Mutations in a minibinder against a Streptomyces anti-sigma factor antagonist

The target was an anti-sigma factor antagonist from Streptomyces: MSHSHPHTRYPIPGGKKSVQHEQKGASQPIVIRVTGELDMDRAQALRVDLGEAIEAAPGSAAVTVDLSGLTFCDSSGLNVLLGARLHAQEAGHVLRLAGPPRQVLNLLEMTGAIALFPIDRTPPT

The starting design was a 66-residue minibinder: NPPYSLLFYQQIVVLYMLGEFEELREFLEKNGFGKEDFERGIEFLEKRDPEFAEQLTRAYKEVYEN

Co-folded model of the target and the binder:
Amino acid sequence: MSHSHPHTRYPIPGGKKSVQHEQKGASQPIVIRVTGELDMDRAQALRVDLGEAIEAAPGSAAVTVDLSGLTFCDSSGLNVLLGARLHAQEAGHVLRLAGPPRQVLNLLEMTGAIALFPIDRTPPT
Amino acid sequence: NPPYSLLFYQQIVVLYMLGEFEELREFLEKNGFGKEDFERGIEFLEKRDPEFAEQLTRAYKEVYEN
Repeated sequence: MSHSHPHTRYPIPGGKKSVQHEQKGASQPIVIRVTGELDMDRAQALRVDLGEAIEAAPGSAAVTVDLSGLTFCDSSGLNVLLGARLHAQEAGHVLRLAGPPRQVLNLLEMTGAIALFPIDRTPPT
Repeated sequence: NPPYSLLFYQQIVVLYMLGEFEELREFLEKNGFGKEDFERGIEFLEKRDPEFAEQLTRAYKEVYEN
């Protein structure tokens, strides 16, 4: 059984409501876990996944990207996170990063991108 | 002009998103990165990562259409 936010939604134009995926504690923040390597090959798929989670987030809930399982991230991966930040902001959410590994944290610091994200040094849960 | 890495385009986008426009212009000038380099970077990225290309386009417009 998954403890993550349900990823199935139907936000259909024309006034239909999305399918609600209710769990005990529906007020919990949205957490999206990313594992493995984040590079140009994975960028498009992750953009889709993050975009869906952002659009599914209720109200002004925070959306947290759990980076603790990443083994590699390059500039393309960083750009995915920047795009998700823009998308979340436009949708009325704050995008947070959690548990970035040392290599990822170094990339964020080197580029100055660290100033764009609230970062939790420990992974959520 | 010499080829630019994805990290270099990424740095442009970061400075743009921070609103550090004076620092952005200084960064471009220091590296000899001009209008044609923007256009080449955007064209390169359009096929590979269109969202990244759009972000770079926004920075281009800030620098040259402001």

All structures and outcomes here were computed rather than measured, so real binding may differ.

Trial 1. The binder received histidine in place of Gln10 and serine in place of Leu18. According to the prediction, this variant bound far worse than the starting design, which remained the incumbent. In the binder's first helix, Gln10 had rested against target Ser75 and Leu78 and hydrogen-bonded to target Asn79, while Leu18 had covered target Ala115 and Leu116. The variant could not be placed reliably on the target. Losing a hydrogen bond and a hydrophobic contact was a plausible cause, but the two mutations could not be judged separately.

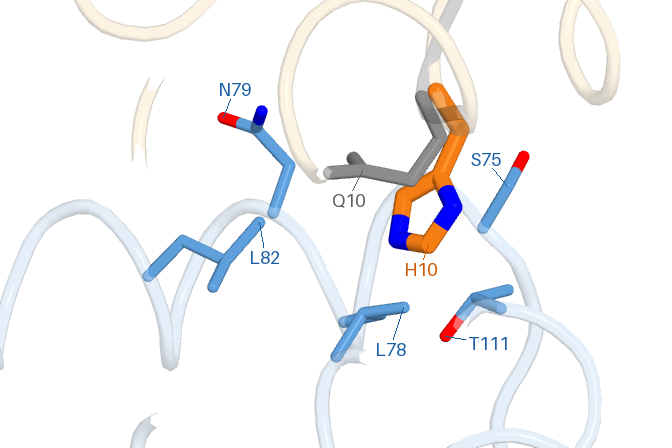
Histidine (orange) in place of binder Gln10 (gray), overlaid on the earlier pose, with target Ser75, Leu78, Asn79, Leu82 and Thr111 in blue. The close-ups each come from a single predicted structure, whose polar contacts are dashed; the text counts only contacts that most of the models share.

Trial 2. Asparagine in place of binder Gln10 was evaluated alone. This variant was predicted to bind more strongly and became the incumbent. Shorter by one methylene, the amide gave up target Asn79, hydrogen-bonded to both the backbone and side chain of target Ser75, and touched target Leu78 and Thr111. Binder Val14 exchanged target Thr111 for Leu82 and Leu116, although binder Gln11 lost its bond to the target Thr111 backbone. The shorter side chain probably let the helix settle against the target's leucines.

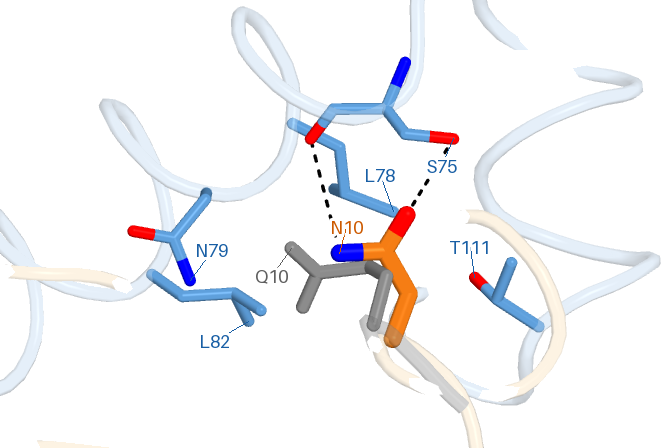
Asparagine in place of binder Gln10, beside target Ser75, Leu78, Asn79, Leu82 and Thr111.

Trial 3. With glutamate in place of Pro3 and tyrosine in place of Phe21, the binder's predicted interface was better than the incumbent's, and both mutations were carried forward. Neither position, in the first and second helices respectively, touched the target consistently before or after, so the contacts did not explain the gain. Glutamate often suits the start of a helix, and tyrosine tolerates solvent better than phenylalanine, but either contribution was conjecture.

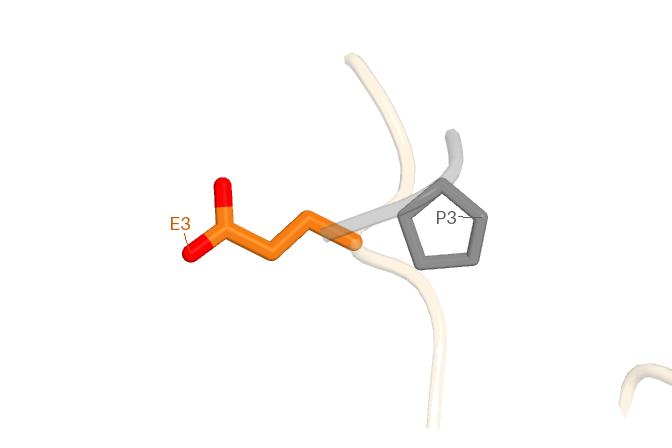
Glutamate in place of binder Pro3, with no target residue near enough to be drawn.

Trial 4. Within the binder, isoleucine in place of Leu6 greatly decreased predicted affinity, and the incumbent stayed. Leu6, in the first helix, had only grazed target Met40, Ser75 and Ser76. Isoleucine and neighboring binder Leu7 now both pressed against target Ser75, while binder Asn10 lost its hydrogen bond to that serine's side chain. Isoleucine branches close to the backbone, and this bulk may have disturbed the polar pairing nearby.

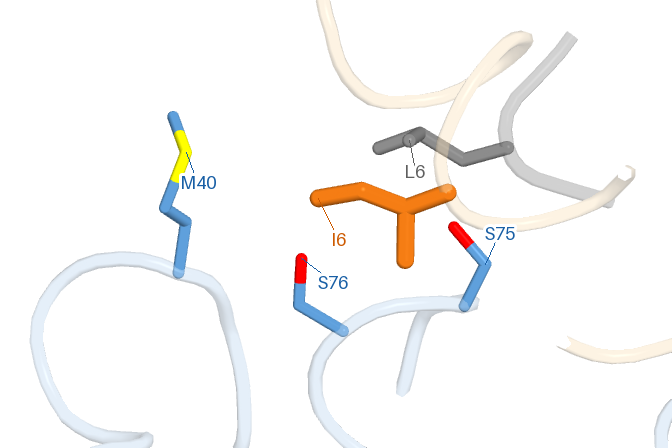
Isoleucine in place of binder Leu6, beside target Met40, Ser75 and Ser76.

Trial 5. As for leucine in place of Asn10 together with arginine in place of Met17, the binder was expected to hold the target far more loosely, and neither was kept. Asn10 had hydrogen-bonded to target Ser75, and Met17 had lain against target Leu82, Arg85 and Leu116. No dependable binding arrangement emerged for the variant. Leucine's side chain cannot form hydrogen bonds, and arginine would bring positive charge to a greasy patch beside another arginine, so either could have done the damage.

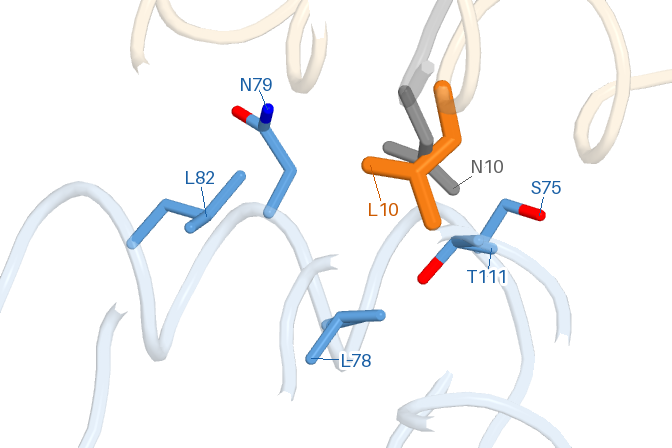
Leucine in place of binder Asn10, with target Ser75, Leu78, Asn79, Leu82 and Thr111.

Trial 6. The binder received tyrosine in place of Leu7 and glutamine in place of Phe52. According to the prediction, it bound far worse than the incumbent, which was retained. Leu7 had contacted target Met110 and Thr111 and bonded through its backbone to target Ser75, whereas tyrosine found no lasting partner. In the fourth helix, Phe52 had leaned on target Asn79; glutamine hydrogen-bonded to it and touched target Arg47. The binder shifted, also losing contacts with target Leu78 and Gly112. Tyrosine may have been too bulky, though its effect was not isolated.

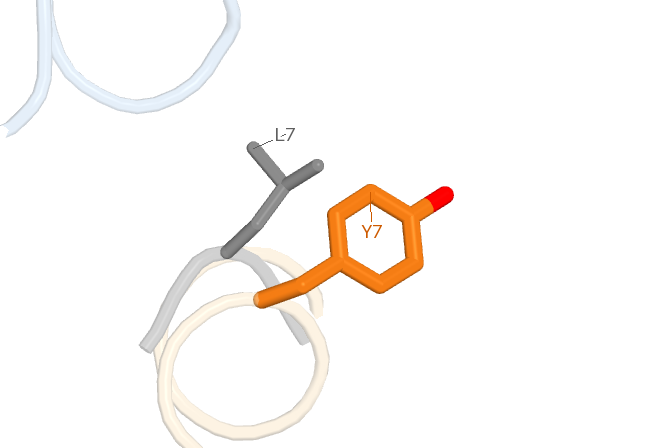
Tyrosine in place of binder Leu7, with the old binder overlaid on the new pose and no target residue near enough to be drawn.

Trial 7. Glutamate in place of binder Leu6 was evaluated next. Predicted binding was far weaker, and the mutation was discarded. Where leucine had merely brushed the target, glutamate formed a hydrogen bond to target Ser75. However, the bonds to that serine from binder Asn10 and the backbone of binder Leu7 all disappeared. The carboxylate apparently competed for a residue that was already well served. As with isoleucine, closer contact from position 6 came at the expense of existing bonds.

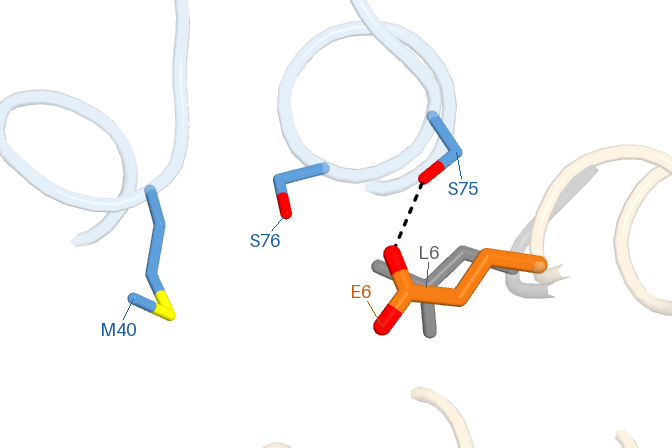
Glutamate in place of binder Leu6, near target Met40, Ser75 and Ser76.

Trial 8. Within the binder, tryptophan in place of Leu18 sharply decreased computed affinity, leaving the incumbent unchanged. Leucine had fitted against target Ala115 and Leu116. The variant docked differently, with tryptophan against target Asp74, Ser75, Leu78, Leu107 and Thr111. The large indole probably did not fit the original site, and its broad new contacts evidently did not compensate for the lost arrangement.

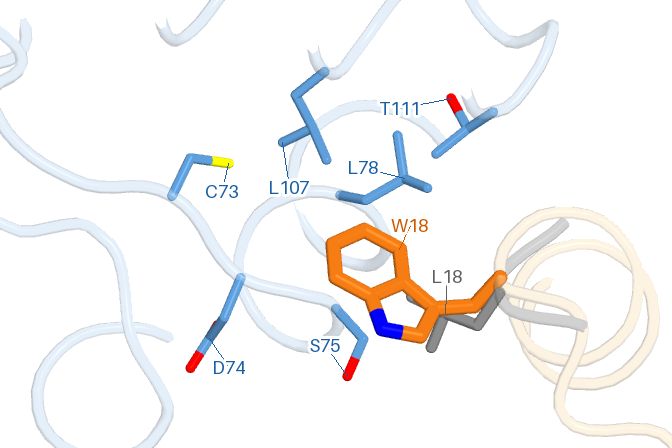
Tryptophan in place of binder Leu18, with the old binder overlaid on the new pose, among target Cys73, Asp74, Ser75, Leu78, Leu107 and Thr111.

Trial 9. With arginine in place of Gln11 and alanine in place of Gly41, the binder was expected to hold the target about as tightly as the incumbent, which stayed. Arginine preserved glutamine's contact with target Thr111 and added a hydrogen bond to its backbone. Binder position 41, in the third helix, had no regular target partner with either residue, and binder Arg48 lost contact with target Met40. These changes may have been unimportant or may have cancelled.

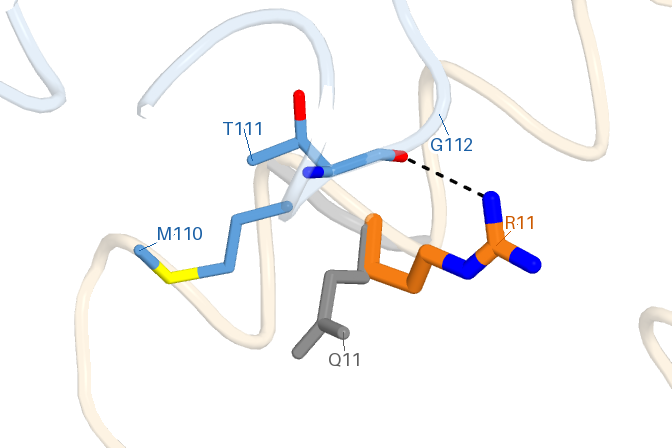
Arginine in place of binder Gln11, beside target Met110, Thr111 and Gly112.

Trial 10. The binder received glutamine in place of Asp49 and serine in place of Gln55. The prediction had this variant binding worse, and it was set aside. Asp49, in a loop, had formed a salt bridge with target Arg47, and Gln55, in the fourth helix, had hydrogen-bonded to target Asn79. Both replacements only skimmed the target, presumably because one lacked the charge and the other the reach. Binder Leu7 also lost its contacts, and gains elsewhere, including a bond from binder Asn10 to target Asn79, seemed insufficient.

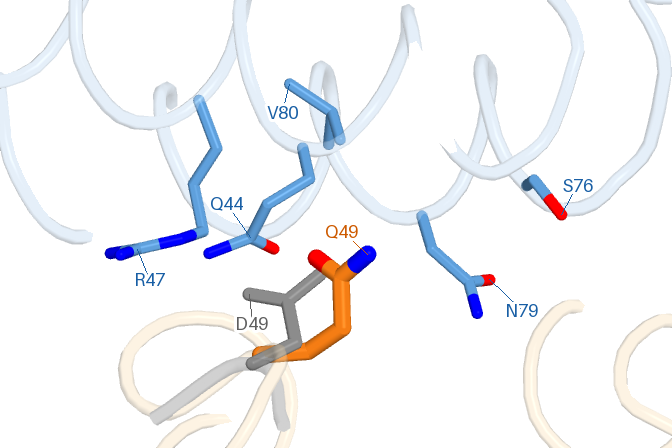
Glutamine in place of binder Asp49, with the old binder overlaid on the new pose, near target Gln44, Arg47, Ser76, Asn79 and Val80.

Trial 11. Glutamine in place of binder Asn10 was evaluated with methionine in place of binder Arg58. Modelled binding was far weaker, so the incumbent stood. Glutamine again bonded to target Asn79 instead of Ser75, and binder Val14 lost target Leu82 and Leu116, reversing changes seen in trial 2. In the fourth helix, methionine gave up arginine's salt bridge with target Glu90 and found no stable substitute. Trial 2 suggested that glutamine bore part of the cost, but the salt bridge's share remained unknown.

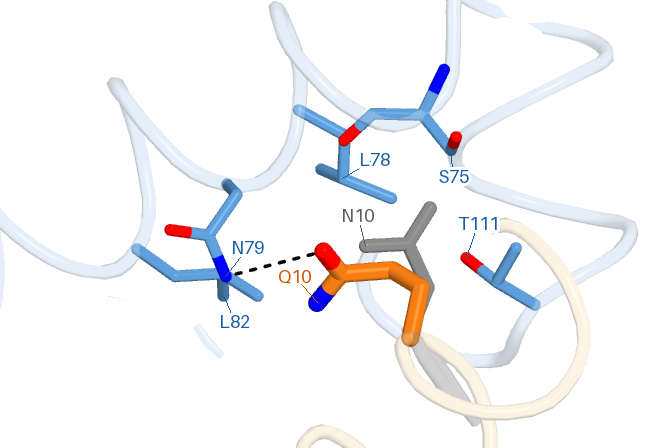
Glutamine in place of binder Asn10, with target Ser75, Leu78, Asn79, Leu82 and Thr111.

Trial 12. Within the binder, lysine in place of Gln11 and phenylalanine in place of Tyr21 left predicted affinity about the same, and neither was adopted. Lysine lay against target Thr111 as glutamine had, and binder position 21 still made no persistent contact. Position 11 thus seemed to accept several long polar side chains. The result also hinted that tyrosine had mattered little in trial 3, although lysine could have masked a loss.

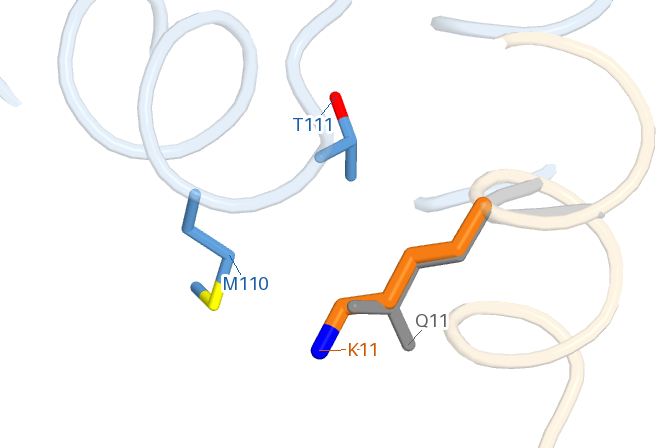
Lysine in place of binder Gln11, beside target Met110 and Thr111.

Trial 13. With arginine in place of Gln11 and glutamate in place of Phe44, the binder's predicted interface was better, and this variant became the incumbent. Arginine maintained the contact with target Thr111, while position 44, in the binder's third helix, had no consistent target contact before or after. Elsewhere, binder Val13 gained target Leu82 and binder Gln55 gained target Leu86. Since arginine had brought no gain alongside alanine in trial 9, glutamate or the combination may have adjusted the helices indirectly, but neither mutation was tested alone.

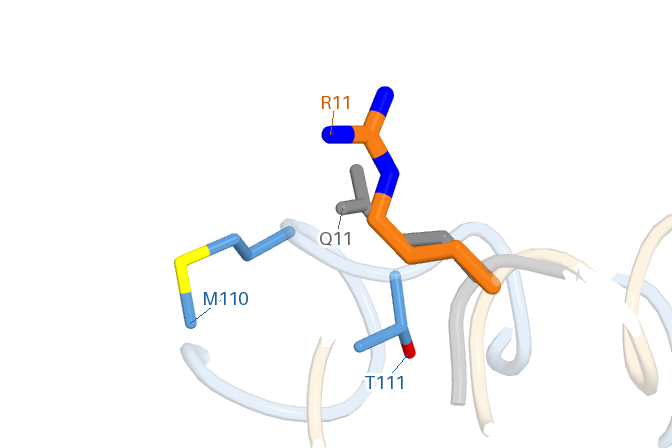
Arginine in place of binder Gln11, beside target Met110 and Thr111.

Trial 14. Tyrosine in place of Glu51 and asparagine in place of Arg58, both in the binder's fourth helix, decreased predicted affinity and were not kept. Tyrosine still lay along target Arg47 and also reached target Gly83, but it could not reproduce glutamate's salt bridge with the arginine. Asparagine lost the bridge to target Glu90, and binder Gln55 slipped off target Leu86. The loss of complementary charges was the simplest explanation, without showing which mattered more.

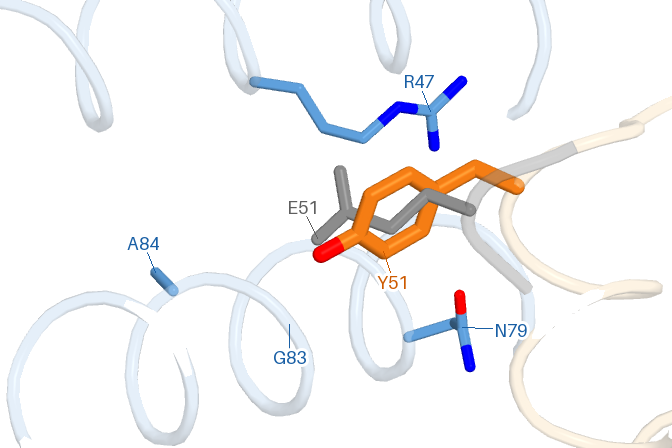
Tyrosine in place of binder Glu51, near target Arg47, Asn79, Gly83 and Ala84.

Trial 15. As for leucine in place of Val14, the binder was expected to hold the target more loosely, and valine was retained. Valine had nestled among target Leu82, Gly112, Ala113 and Leu116; leucine kept all but Leu82. Along the same helix, binder Leu7, Arg11 and Val13 lost target Met110, Thr111 and Leu82, respectively. The site appeared to suit a compact side chain, with even one extra carbon wedging its neighbors away.

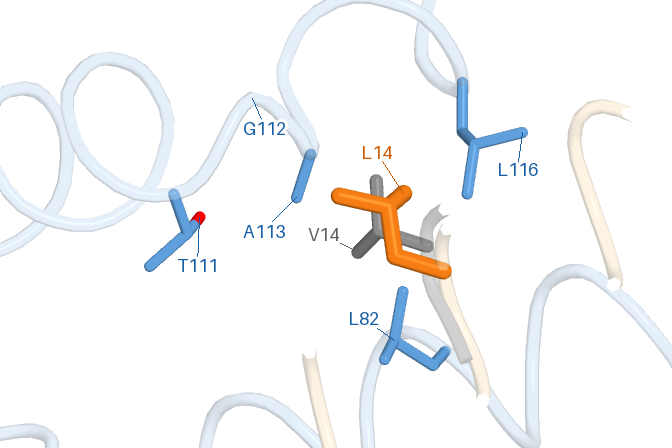
Leucine in place of binder Val14, among target Leu82, Thr111, Gly112, Ala113 and Leu116.

Trial 16. The binder received serine in place of Asn1 and phenylalanine in place of Glu51. According to the prediction, it bound far worse, and the incumbent remained. Binder position 1 had no lasting target contact in either form. Phenylalanine lay against target Gly83 and Leu86, abandoning the salt bridge to target Arg47. Hydrogen bonds from binder Asn10 to the target Ser75 backbone and from binder Gln55 to target Asn79 also vanished. Together with trial 14, this suggested a preference for an acid at position 51, though both trials carried a second mutation.

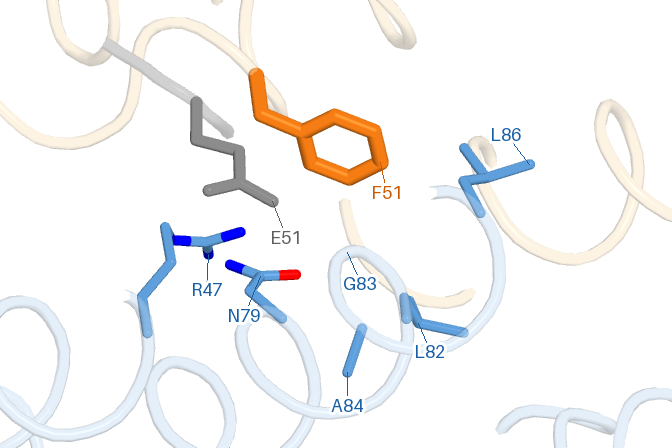
Phenylalanine in place of binder Glu51, near target Arg47, Asn79, Leu82, Gly83, Ala84 and Leu86.

The best design overall came from trial 13 and was predicted to bind far better than the start, with a confidently modelled interface. It carried Glu3, Asn10, Arg11, Tyr21 and Glu44 as its mutations: NPEYSLLFYNRIVVLYMLGEYEELREFLEKNGFGKEDFERGIEELEKRDPEFAEQLTRAYKEVYEN

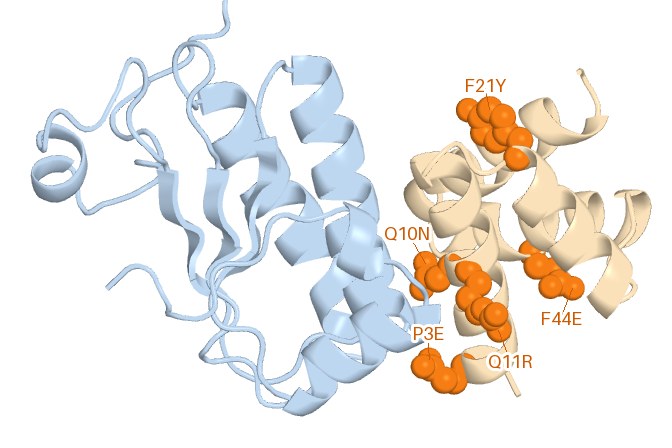
The final complex, with the target pale blue, the binder pale orange and the side chains that differ from the start as orange spheres.

The predictions favored a first helix that presented moderately sized hydrophobic side chains. Binder Leu7 met target Met110, while binder Val13, Val14, Met17 and Leu18 covered the patch around target Leu82, Leu86, Ala113, Ala115 and Leu116. The clearest isolated gain was the short amide of binder Asn10, which in the final complex hydrogen-bonded to target Asn79 and the backbone of target Ser75. Binder Glu3 also bonded to that serine in the final model, despite the like charge of target Asp74 nearby. Binder position 11 appeared to tolerate glutamine, lysine or arginine.

On the fourth helix and its preceding loop, the favored designs had complementary charges: acids at binder positions 49 and 51 for target Arg47, and arginine at 58 for target Glu90. They also kept binder Phe52 and Gln55 against target Asn79. These preferences rested on paired mutations and were less certain individually. The predictions argued against removing those charges, enlarging binder positions 14 and 18 (and possibly 7), or putting isoleucine or glutamate at binder position 6, where a lightly touching leucine left the hydrogen bonds to target Ser75 intact.